# Designing a nanobody against an archaeal VapC ribonuclease

The target is VapC, a ribonuclease from Archaea.

Target sequence: MSSSVRFLDSNVLVYAVVKPKKNVDERLAKIKERAREILRRIDRGEERVVTTVVHVSEIANVIESLANLTKAIEVVESVLNSESVTVLDVTKEDYIEATLVARERGVSVNDALAYVVMMRLGIREIYTFDERHFTSLGVKIV

Starting nanobody sequence: QVQLQESGGGLVQAGGSLRLSCAASGNNSGFNYMGWYRQAPGKEREFVAAIFSNGITNYADSVKGRFTISRDNAKNTVYLQMNSLKPEDTAVYYCASGNARYWGQGTQVTVSS

Structure prediction before any mutation:
């Protein structure tokens, strides 16, 4: 399956990187292990993914808040320097379209943005742990 | 603004081959994304193939194994090599860039039986 392109949602990195405050229940442990597995495949060049600069900004903000500034910078640099990750630009017009989809479908603006970009670029599969929003959008969660 | 110019379309017999070219110019001509789309009469425009700046490619299932997308960064040009053409490949083929925001005028491909 090396030729399929998948979208990488920001929460994959967040789950993989952020340490829990308390004991991890079985569900969260499985989510974190899945997230780490996805990232290991990307690091090895076995998986190639697409995301947007908006999703990178989300990663930066969330990791800074939940961990620290140094960790956020390191993670963002790693994503931007990866040969296995394509980070796409986003225009105001892209974001306007995302707000229309978000309002119509009842999903977050950034989830709608991912959907808009995916549909434009022929991408039908997404790595995400936000199953509810992306299932309602009709893309395949992997 | 980005300017896209397709070329290489034409009439070809089934089983034959064509190579389409898309030359990009203008501001922001370095792209994270270049893609090919096609539209047959009476149908919606559909995705065919894409190439990203890091060399990742993506293909519609209907063309996998028959079509190959490639890029010449020095010429800022993307190619679509179309082999084993079928009548159902008949369409106007469009090049797109800027996350499918900028579009060329299209080039006609007609595959006769």
């Amino acid at each position: 399956m090396s030729s399929s392109v998948r979208f990488l949602d920001s929460n994959v990195l967040v789950y993989a990187v952020v340490k829990p405050k308390k004991n991890v229940d079985e569900r969260l442990a499985k989510i974190k292990e899945r997230a780490r597995e996805i990232l290991r495949r990307i690091d090895r060049g076995e998986e190639r993914v697409v995301t947007t600069v908006v999703h990178v900004s989300e990663i930066a903000n969330v990791i800074e808040s939940l961990a620290n500034l140094t960790k956020a910078i390191e993670v963002v640099e790693s994503v931007l320097n990866s040969e296995s990750v394509t980070v796409l630009d986003v225009t105001k017009e892209d974001y306007i379209e995302a707000t229309l989809v978000a309002r119509e479908r009842g999903v977050s603006v950034n989830d709608a943005l991912a959907y808009v970009v995916m549909m434009r670029l022929g991408i039908r599969e997404i790595y995400t742990f936000d199953e509810r929003h992306f299932t309602s959008l009709g893309v395949k969660i992997v | 603004q980005v300017q896209l110019q397709e070329s290489g379309g034409g009439l070809v017999q089934a089983g034959g081959s064509l190579r389409l070219s898309c030359a990009a110019s203008g501001n922001n001509s370095g792209f994270n994304y270049m893609g090919w789309y096609r539209q047959a009469p009476g149908k919606e425009r559909e995705f065919v193939a894409a190439i990203f700046s890091n060399g990742i490619t993506n293909y519609a299932d209907s063309v996998k194994g028959r079509f190959t997308i490639s890029r010449d960064n020095a010429k800022n040009t993307v190619y679509l090599q179309m082999n084993s053409l079928k009548p159902e490949d008949t369409a106007v083929y469009y090049c797109a860039s800027g996350n499918a925001r900028y579009w060329g005028q299209g080039t006609q491909v007609t595959v006769s039986s």

The site on the target spans strands (Val50, Thr86, Leu88), helices (Asp94, Arg120, Leu121) and loops (Ser2, Ser3, Val5, Arg48, Glu83, Asp89, Val90, Thr91, Gly122, Ile123). Numbering is sequential along each chain, with no antibody scheme applied.

All structures and effects here come from comparing computer predictions, and none is measured. Each trial makes one substitution in the parent sequence, the best nanobody design so far.

## Trial 1: Ile56 to Leu

Q: In the binder's CDR2, Ile56 rests against target Val5 and Arg48. What does leucine do here?

A: Predicted binding is essentially unchanged, so the parent sequence stays. Leu56 keeps both contacts and adds target Val49, with small gains elsewhere. The two similar hydrophobic side chains seem interchangeable in this setting.

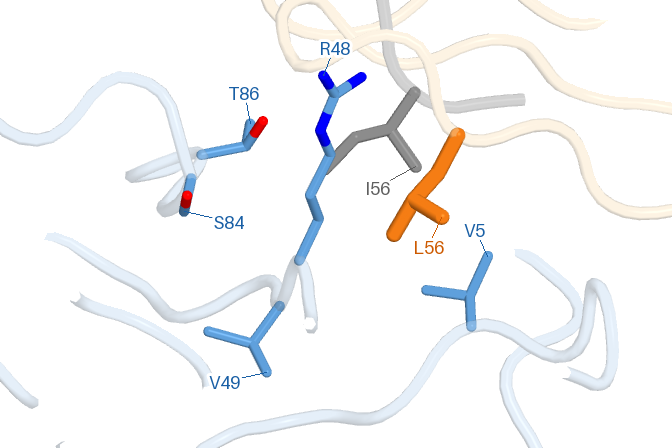
Ile56 to Leu, with the old side chain in gray, the new one in orange, and target residues including Val5, Arg48 and Val49 in blue. The close-ups each come from a single predicted structure, whose polar contacts are dashed; the description keeps to bonds found in a majority of the models.

## Trial 2: Asn58 to Tyr

Q: Asn58 in CDR2 touches target Val5 and hydrogen-bonds to the backbone of target Gly122. How does tyrosine compare?

A: The variant is predicted to bind better and becomes the parent sequence. Tyr58 lies against target Val5, Leu121, Gly122 and Ile123, and hydrogen-bonds to the Leu121 backbone. It probably helps by covering more hydrophobic surface while retaining a polar anchor, although binder Phe52 loses contact with Leu121 and binder Asn99 loses its bond to the backbone of target Asp89.

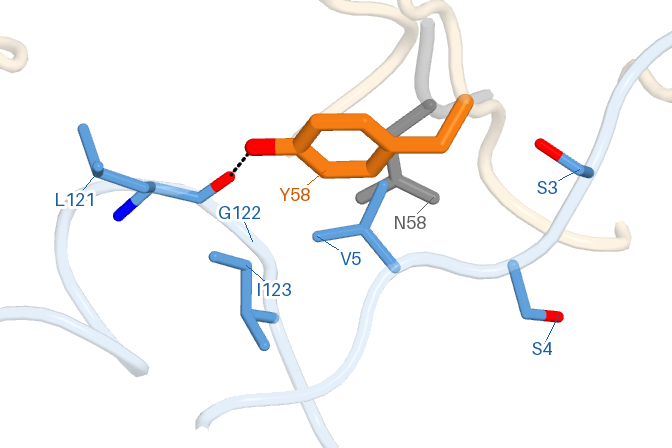
Asn58 to Tyr, with target Val5, Leu121, Gly122 and Ile123.

## Trial 3: Tyr59 to Leu

Q: Tyr59 in CDR2 makes no consistent contact with the target. What happens when it becomes leucine?

A: Computed binding goes down, and Tyr59 stays. Leu59 only grazes target Ser2, while target Asp89 loses its hydrogen bond with binder Asn99 and its salt bridge with binder Arg101. These losses in another loop suggest an indirect effect on how the nanobody sits.

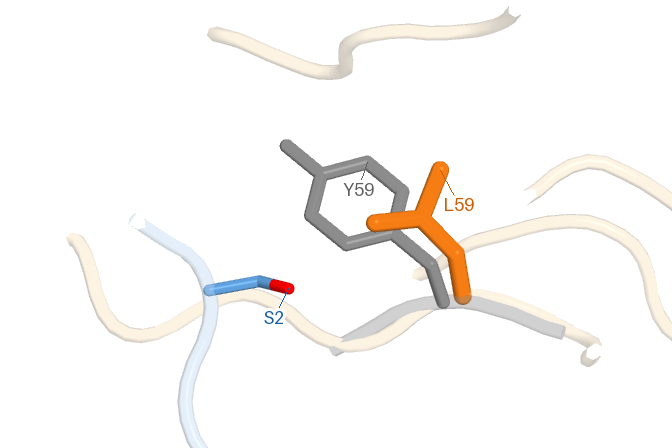
Tyr59 to Leu, with target Ser2.

## Trial 4: Tyr58 to Leu

Q: Binder Tyr58 covers the target patch around Val5 and Ile123 and bonds to the Leu121 backbone. What follows from leucine?

A: The modelled interface deteriorates sharply, and the substitution is dropped. The nanobody can no longer be placed reliably, so its contacts cannot be read. Losing both the ring and the hydrogen-bonding group is a plausible cause.

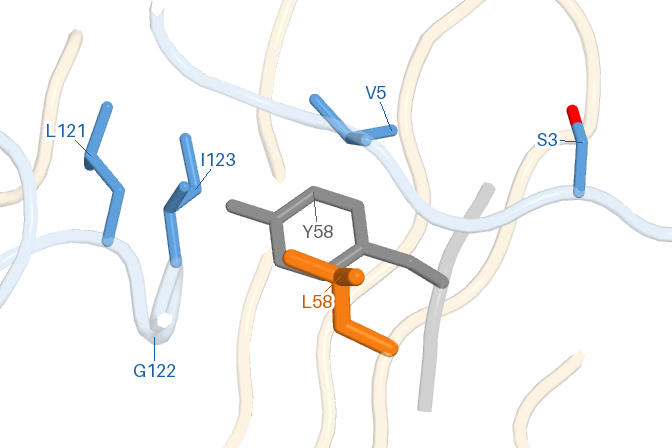
Tyr58 to Leu, beside target Val5, Leu121 and Ile123.

## Trial 5: Tyr58 to Phe

Q: Phenylalanine is tyrosine without the hydroxyl. How does it fare in place of binder Tyr58, against target Val5 and Leu121 through Ile123?

A: Predicted binding is greatly reduced, again without a dependable placement, so Tyr58 remains. The ring alone appears insufficient. Asparagine and tyrosine can both hydrogen-bond to the target backbone through their side chains, whereas leucine and phenylalanine cannot, which suggests that this bond matters.

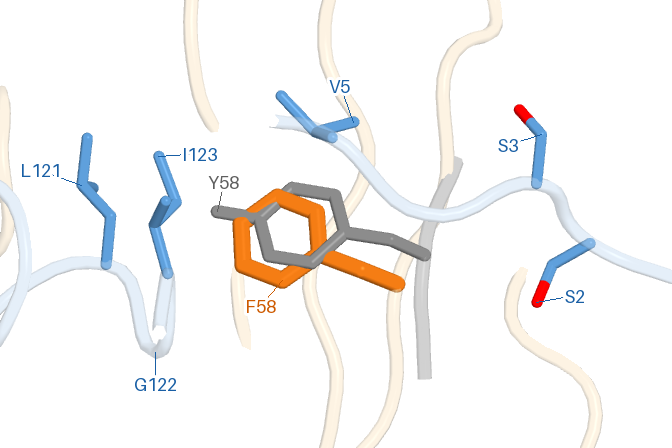
Tyr58 to Phe, beside target Val5, Leu121, Gly122 and Ile123.

## Trial 6: Asn32 to Thr

Q: Asn32 in CDR1 brushes target Thr86 and Leu88. What is the effect of threonine?

A: Computed binding holds about level, and the parent sequence keeps Asn32. Thr32 touches the same residues just as lightly, so neither side chain seems to contribute much.

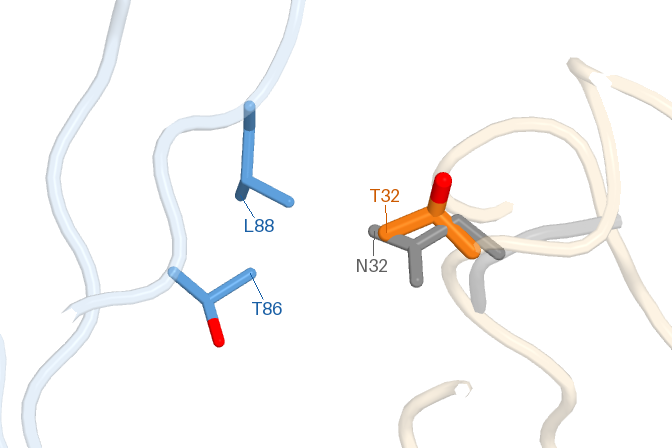
Asn32 to Thr, with target Thr86 and Leu88.

## Trial 7: Ala100 to Arg

Q: Ala100 in CDR3 sits against target Arg120. How does the design respond to arginine?

A: It is predicted to bind far worse, and Ala100 is retained. No trustworthy arrangement of the complex emerges. A long, positive side chain would likely crowd and repel target Arg120, which already has binder Arg101 nearby.

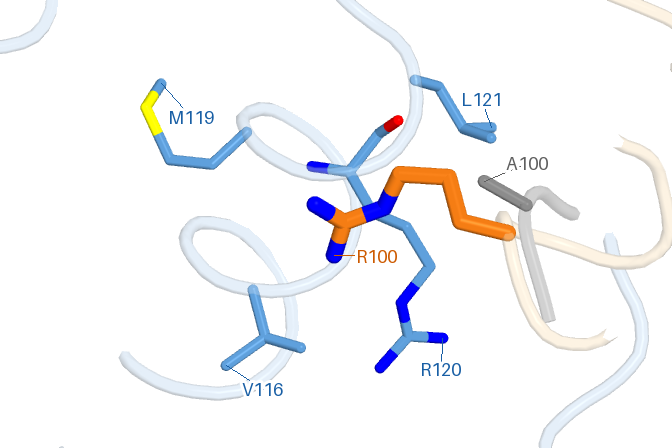
Ala100 to Arg, overlaid on the earlier design's pose, with target Val116, Met119, Arg120 and Leu121.

## Trial 8: Phe52 to Tyr

Q: Phe52 in CDR2 presses against target Val50 and Thr86. What comes of adding a hydroxyl to make tyrosine?

A: The substitution is predicted to diminish binding greatly and is set aside. The binder's position becomes uncertain. One explanation is that the hydroxyl enters a snug, largely hydrophobic spot without finding a hydrogen-bond partner.

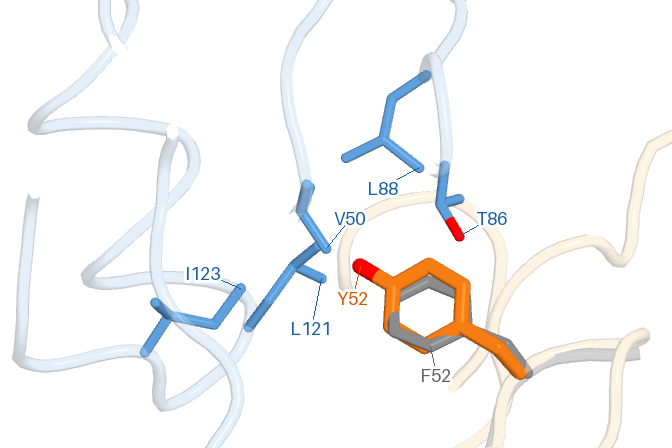
Phe52 to Tyr, overlaid on the earlier design's pose, with target Val50, Thr86, Leu88, Leu121 and Ile123.

## Trial 9: Arg101 to His

Q: Arg101 in CDR3 forms salt bridges with target Asp89 and Asp94, touches Thr91 and lies near the positive Arg120. What does histidine change?

A: Computed binding goes down steeply, leaving no reliable model of the complex, and Arg101 stays. Histidine is shorter and mostly neutral, so it probably cannot replace the salt bridges. Any relief of repulsion from target Arg120 seems too small to compensate.

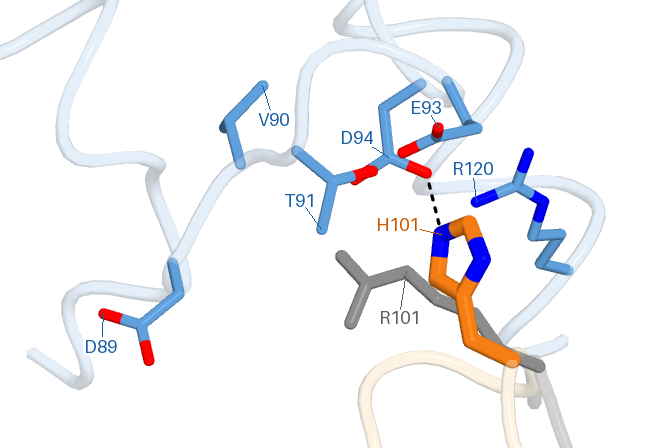
Arg101 to His, with target Asp89, Thr91, Asp94 and Arg120.

## Trial 10: Asn99 to Trp

Q: Asn99 in CDR3 contacts target Leu88 and hydrogen-bonds to target Asp89. How does tryptophan fare?

A: This variant is predicted to bind much worse and is not kept. Where it would sit is unclear. The bulky indole may not fit a space suited to a small amide, and may disrupt the bond to Asp89.

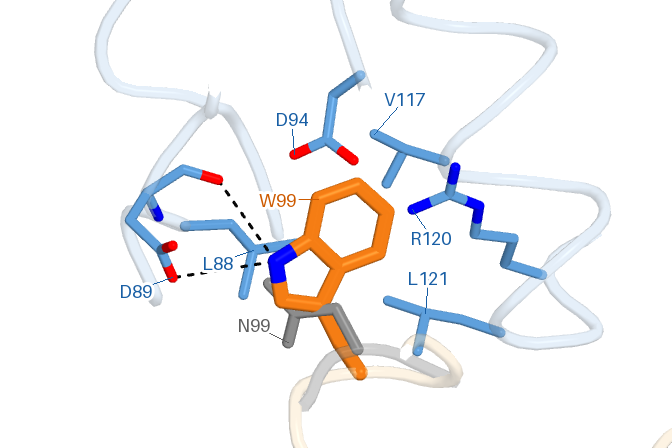
Asn99 to Trp, among target Leu88, Asp89, Arg120 and Leu121.

## Trial 11: Thr57 to Ser

Q: Thr57 in CDR2 skims target Ser2 and Ser3. What happens with serine, one methyl group smaller?

A: Predicted binding is improved, and Ser57 joins Tyr58 in the parent sequence. Ser57 has only faint contact with target Ser3, and binder Tyr58 stops resting against target Leu121 while keeping its hydrogen bond. The contacts do not explain the gain.

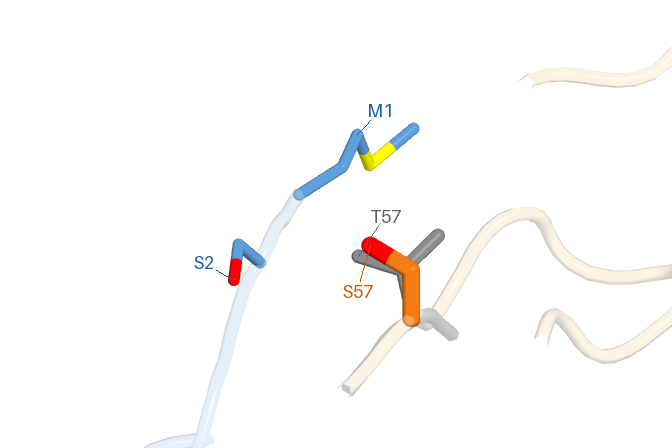
Thr57 to Ser, with target Met1 and Ser2.

## Trial 12: Ile56 to Leu

Q: With Ser57 and Tyr58 beside it, binder Ile56 leans on target Arg48. What does leucine do in this background?

A: The modelled interface improves, and Leu56 is carried forward. It reaches target Val5 as well as Arg48. Binder Phe52 gains contact with target Leu88, and binder Asn54 gains hydrogen bonds to target Arg48 and the Glu83 backbone. The same substitution is neutral in trial 1, so its benefit appears to depend on the changed neighbours, perhaps through how CDR2 settles.

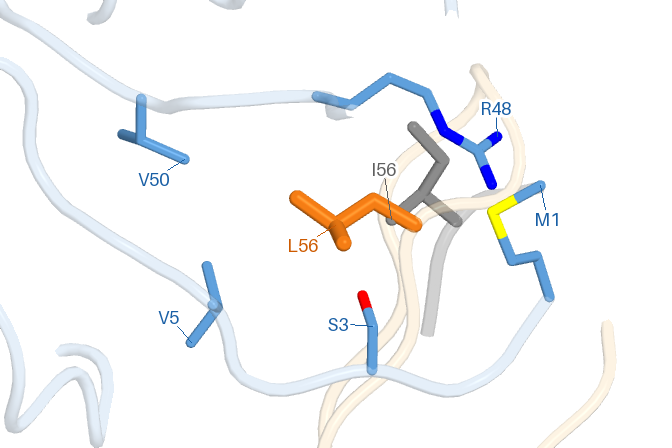
Ile56 to Leu, with target Val5, Arg48 and Val50.

## Trial 13: Ser57 to Pro

Q: Binder Ser57 lightly touches target Ser3. What is the result of proline?

A: Predicted binding is reduced, so Ser57 stays. Pro57 keeps the faint contact, but binder Phe52 loses target Leu88 and binder Asn54 loses its bond to target Glu83. Proline restricts the backbone and lacks an amide hydrogen, which may shift CDR2.

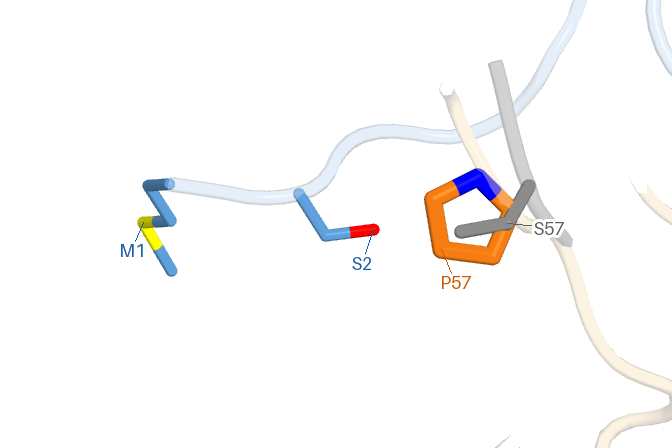
Ser57 to Pro, with target Met1 and Ser2.

## Trial 14: Gly55 to Glu

Q: Gly55 in CDR2 just reaches target Arg48. How does a negatively charged glutamate behave here?

A: Computed binding is about the same, and Gly55 remains. Glu55 only grazes Arg48 and forms no salt bridge. Binder Tyr33 gains a hydrogen bond to the backbone of target Leu121 while binder Phe52 loses target Leu88, changes that may offset each other.

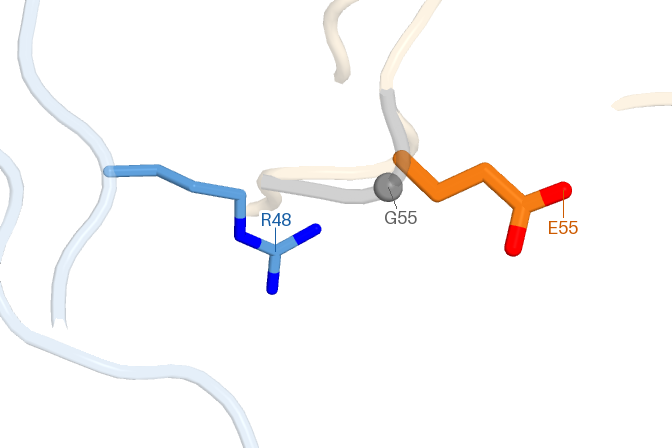
Gly55 to Glu, with target Arg48.

## Trial 15: Ser57 to Ala

Q: What happens when binder Ser57, in slight contact with target Ser3, becomes alanine?

A: The modelled interface is about as good as before, and the parent sequence keeps serine. Ala57 makes the same slight contact. The hydroxyl seems dispensable, and the results with threonine and proline suggest a preference for a small, unbranched residue that leaves the backbone free.

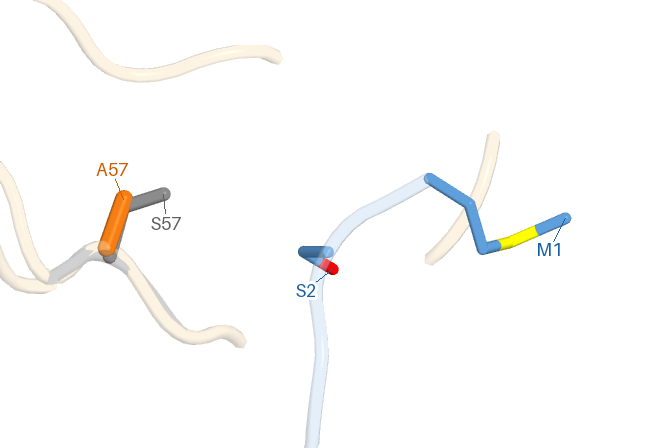
Ser57 to Ala, with target Met1 and Ser2.

## Trial 16: Tyr59 to Asn

Q: Binder Tyr59 now brushes target Ser2. What does asparagine do?

A: Predicted binding is effectively unchanged, and Tyr59 stays. Asn59 also brushes Ser2, and a hydrogen bond appears between the backbones of binder Ser57 and target Ser3. The ring seems unnecessary here, so the loss in trial 3 may reflect leucine itself or the earlier background.

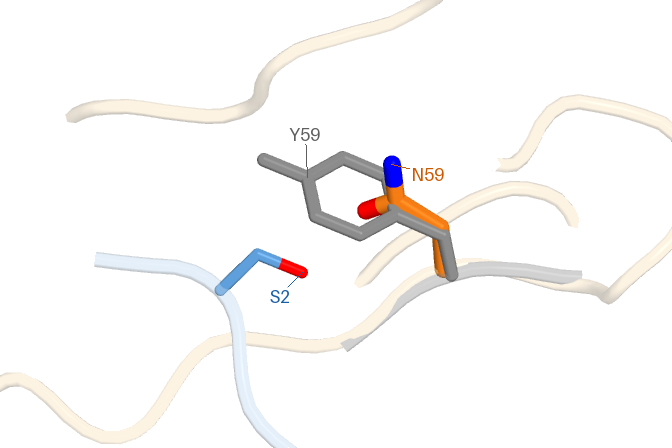
Tyr59 to Asn, with target Ser2.

## Trial 17: Gly55 to Leu

Q: Binder Gly55 makes glancing contact with target Arg48. How does a hydrophobic leucine compare?

A: Computed binding hardly moves, and the substitution is not adopted. Leu55 remains at the fringe of Arg48, while binder Asn99 gains contact with target Leu88. With glutamate also tolerated, a side chain here probably points mostly into solvent.

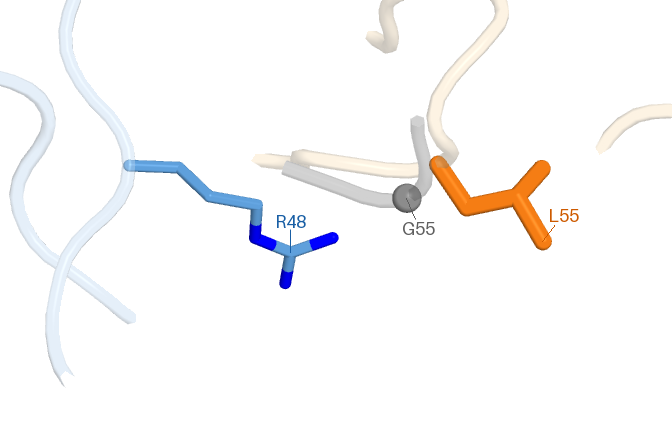
Gly55 to Leu, with target Arg48.

## Trial 18: Tyr33 to Arg

Q: Tyr33 in CDR1 lies against target Leu121. What follows from arginine?

A: The modelled interface deteriorates greatly, so Tyr33 is kept. Arg33 still touches Leu121 and bonds to its backbone, and binder Ser57 and Tyr58 gain contacts too. However, binder Asn54 loses its bond to target Arg48, and binder Asn99 and Arg101 lose their polar links to target Asp89. The new charge may shift the binder, costing more than the added contacts provide.

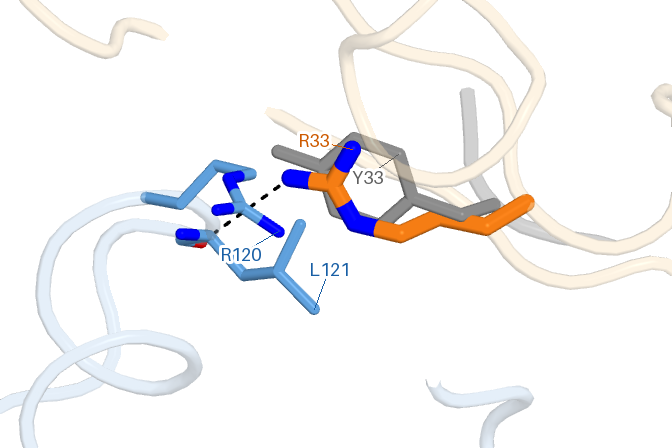
Tyr33 to Arg, with target Arg120 and Leu121.

## The final design: Ile56 to Leu, Thr57 to Ser and Asn58 to Tyr

The best design overall is the parent sequence established in trial 12. With these three adjacent CDR2 substitutions, it is predicted to bind far better than the starting nanobody, and its interface is modelled with confidence.

Final sequence: QVQLQESGGGLVQAGGSLRLSCAASGNNSGFNYMGWYRQAPGKEREFVAAIFSNGLSYYADSVKGRFTISRDNAKNTVYLQMNSLKPEDTAVYYCASGNARYWGQGTQVTVSS

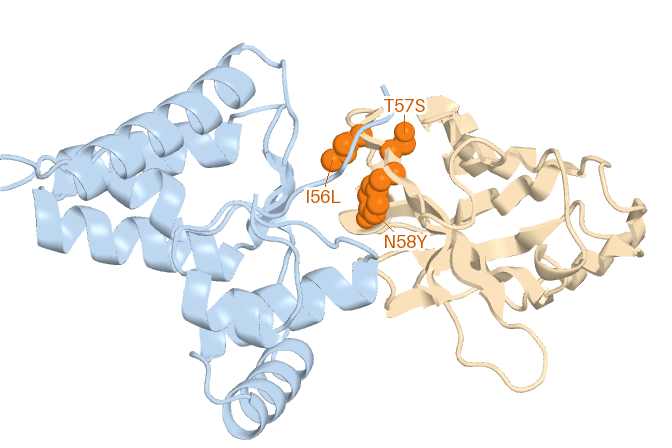
The final complex, with the target in pale blue, the binder in pale orange, and the changed side chains Leu56, Ser57 and Tyr58 as orange spheres.

## What this target wants from a binder

In CDR2, the predictions favor hydrophobic coverage anchored by hydrogen bonds to the target backbone. Binder Tyr58 provides both around target Val5 and Leu121 through Ile123, whereas Phe52 suits target Val50, Thr86 and Leu88 with a plain ring. Leucine is favored at binder position 56 alongside Ser57 and Tyr58, and Asn54 adds hydrogen bonds. Position 57 does best with serine or alanine.

In CDR3, the predictions favor a compact, polar Asn99 at target Asp89, a small Ala100 against target Arg120, and a long, positive Arg101 bridging target Asp89 and Asp94. CDR1 supplies Tyr33 against target Leu121. Framework Tyr37 and Phe47 also contact the target stretch from Arg120 to Gly122, although no trial tests them.

The substitutions to avoid, by these predictions, are leucine or phenylalanine at binder position 58, tyrosine at 52, arginine at 33 or 100, tryptophan at 99 and histidine at 101. Proline at 57 and leucine at 59 carry smaller penalties. The peripheral positions 32 and 55 tolerate the residues tried but show no predicted gain.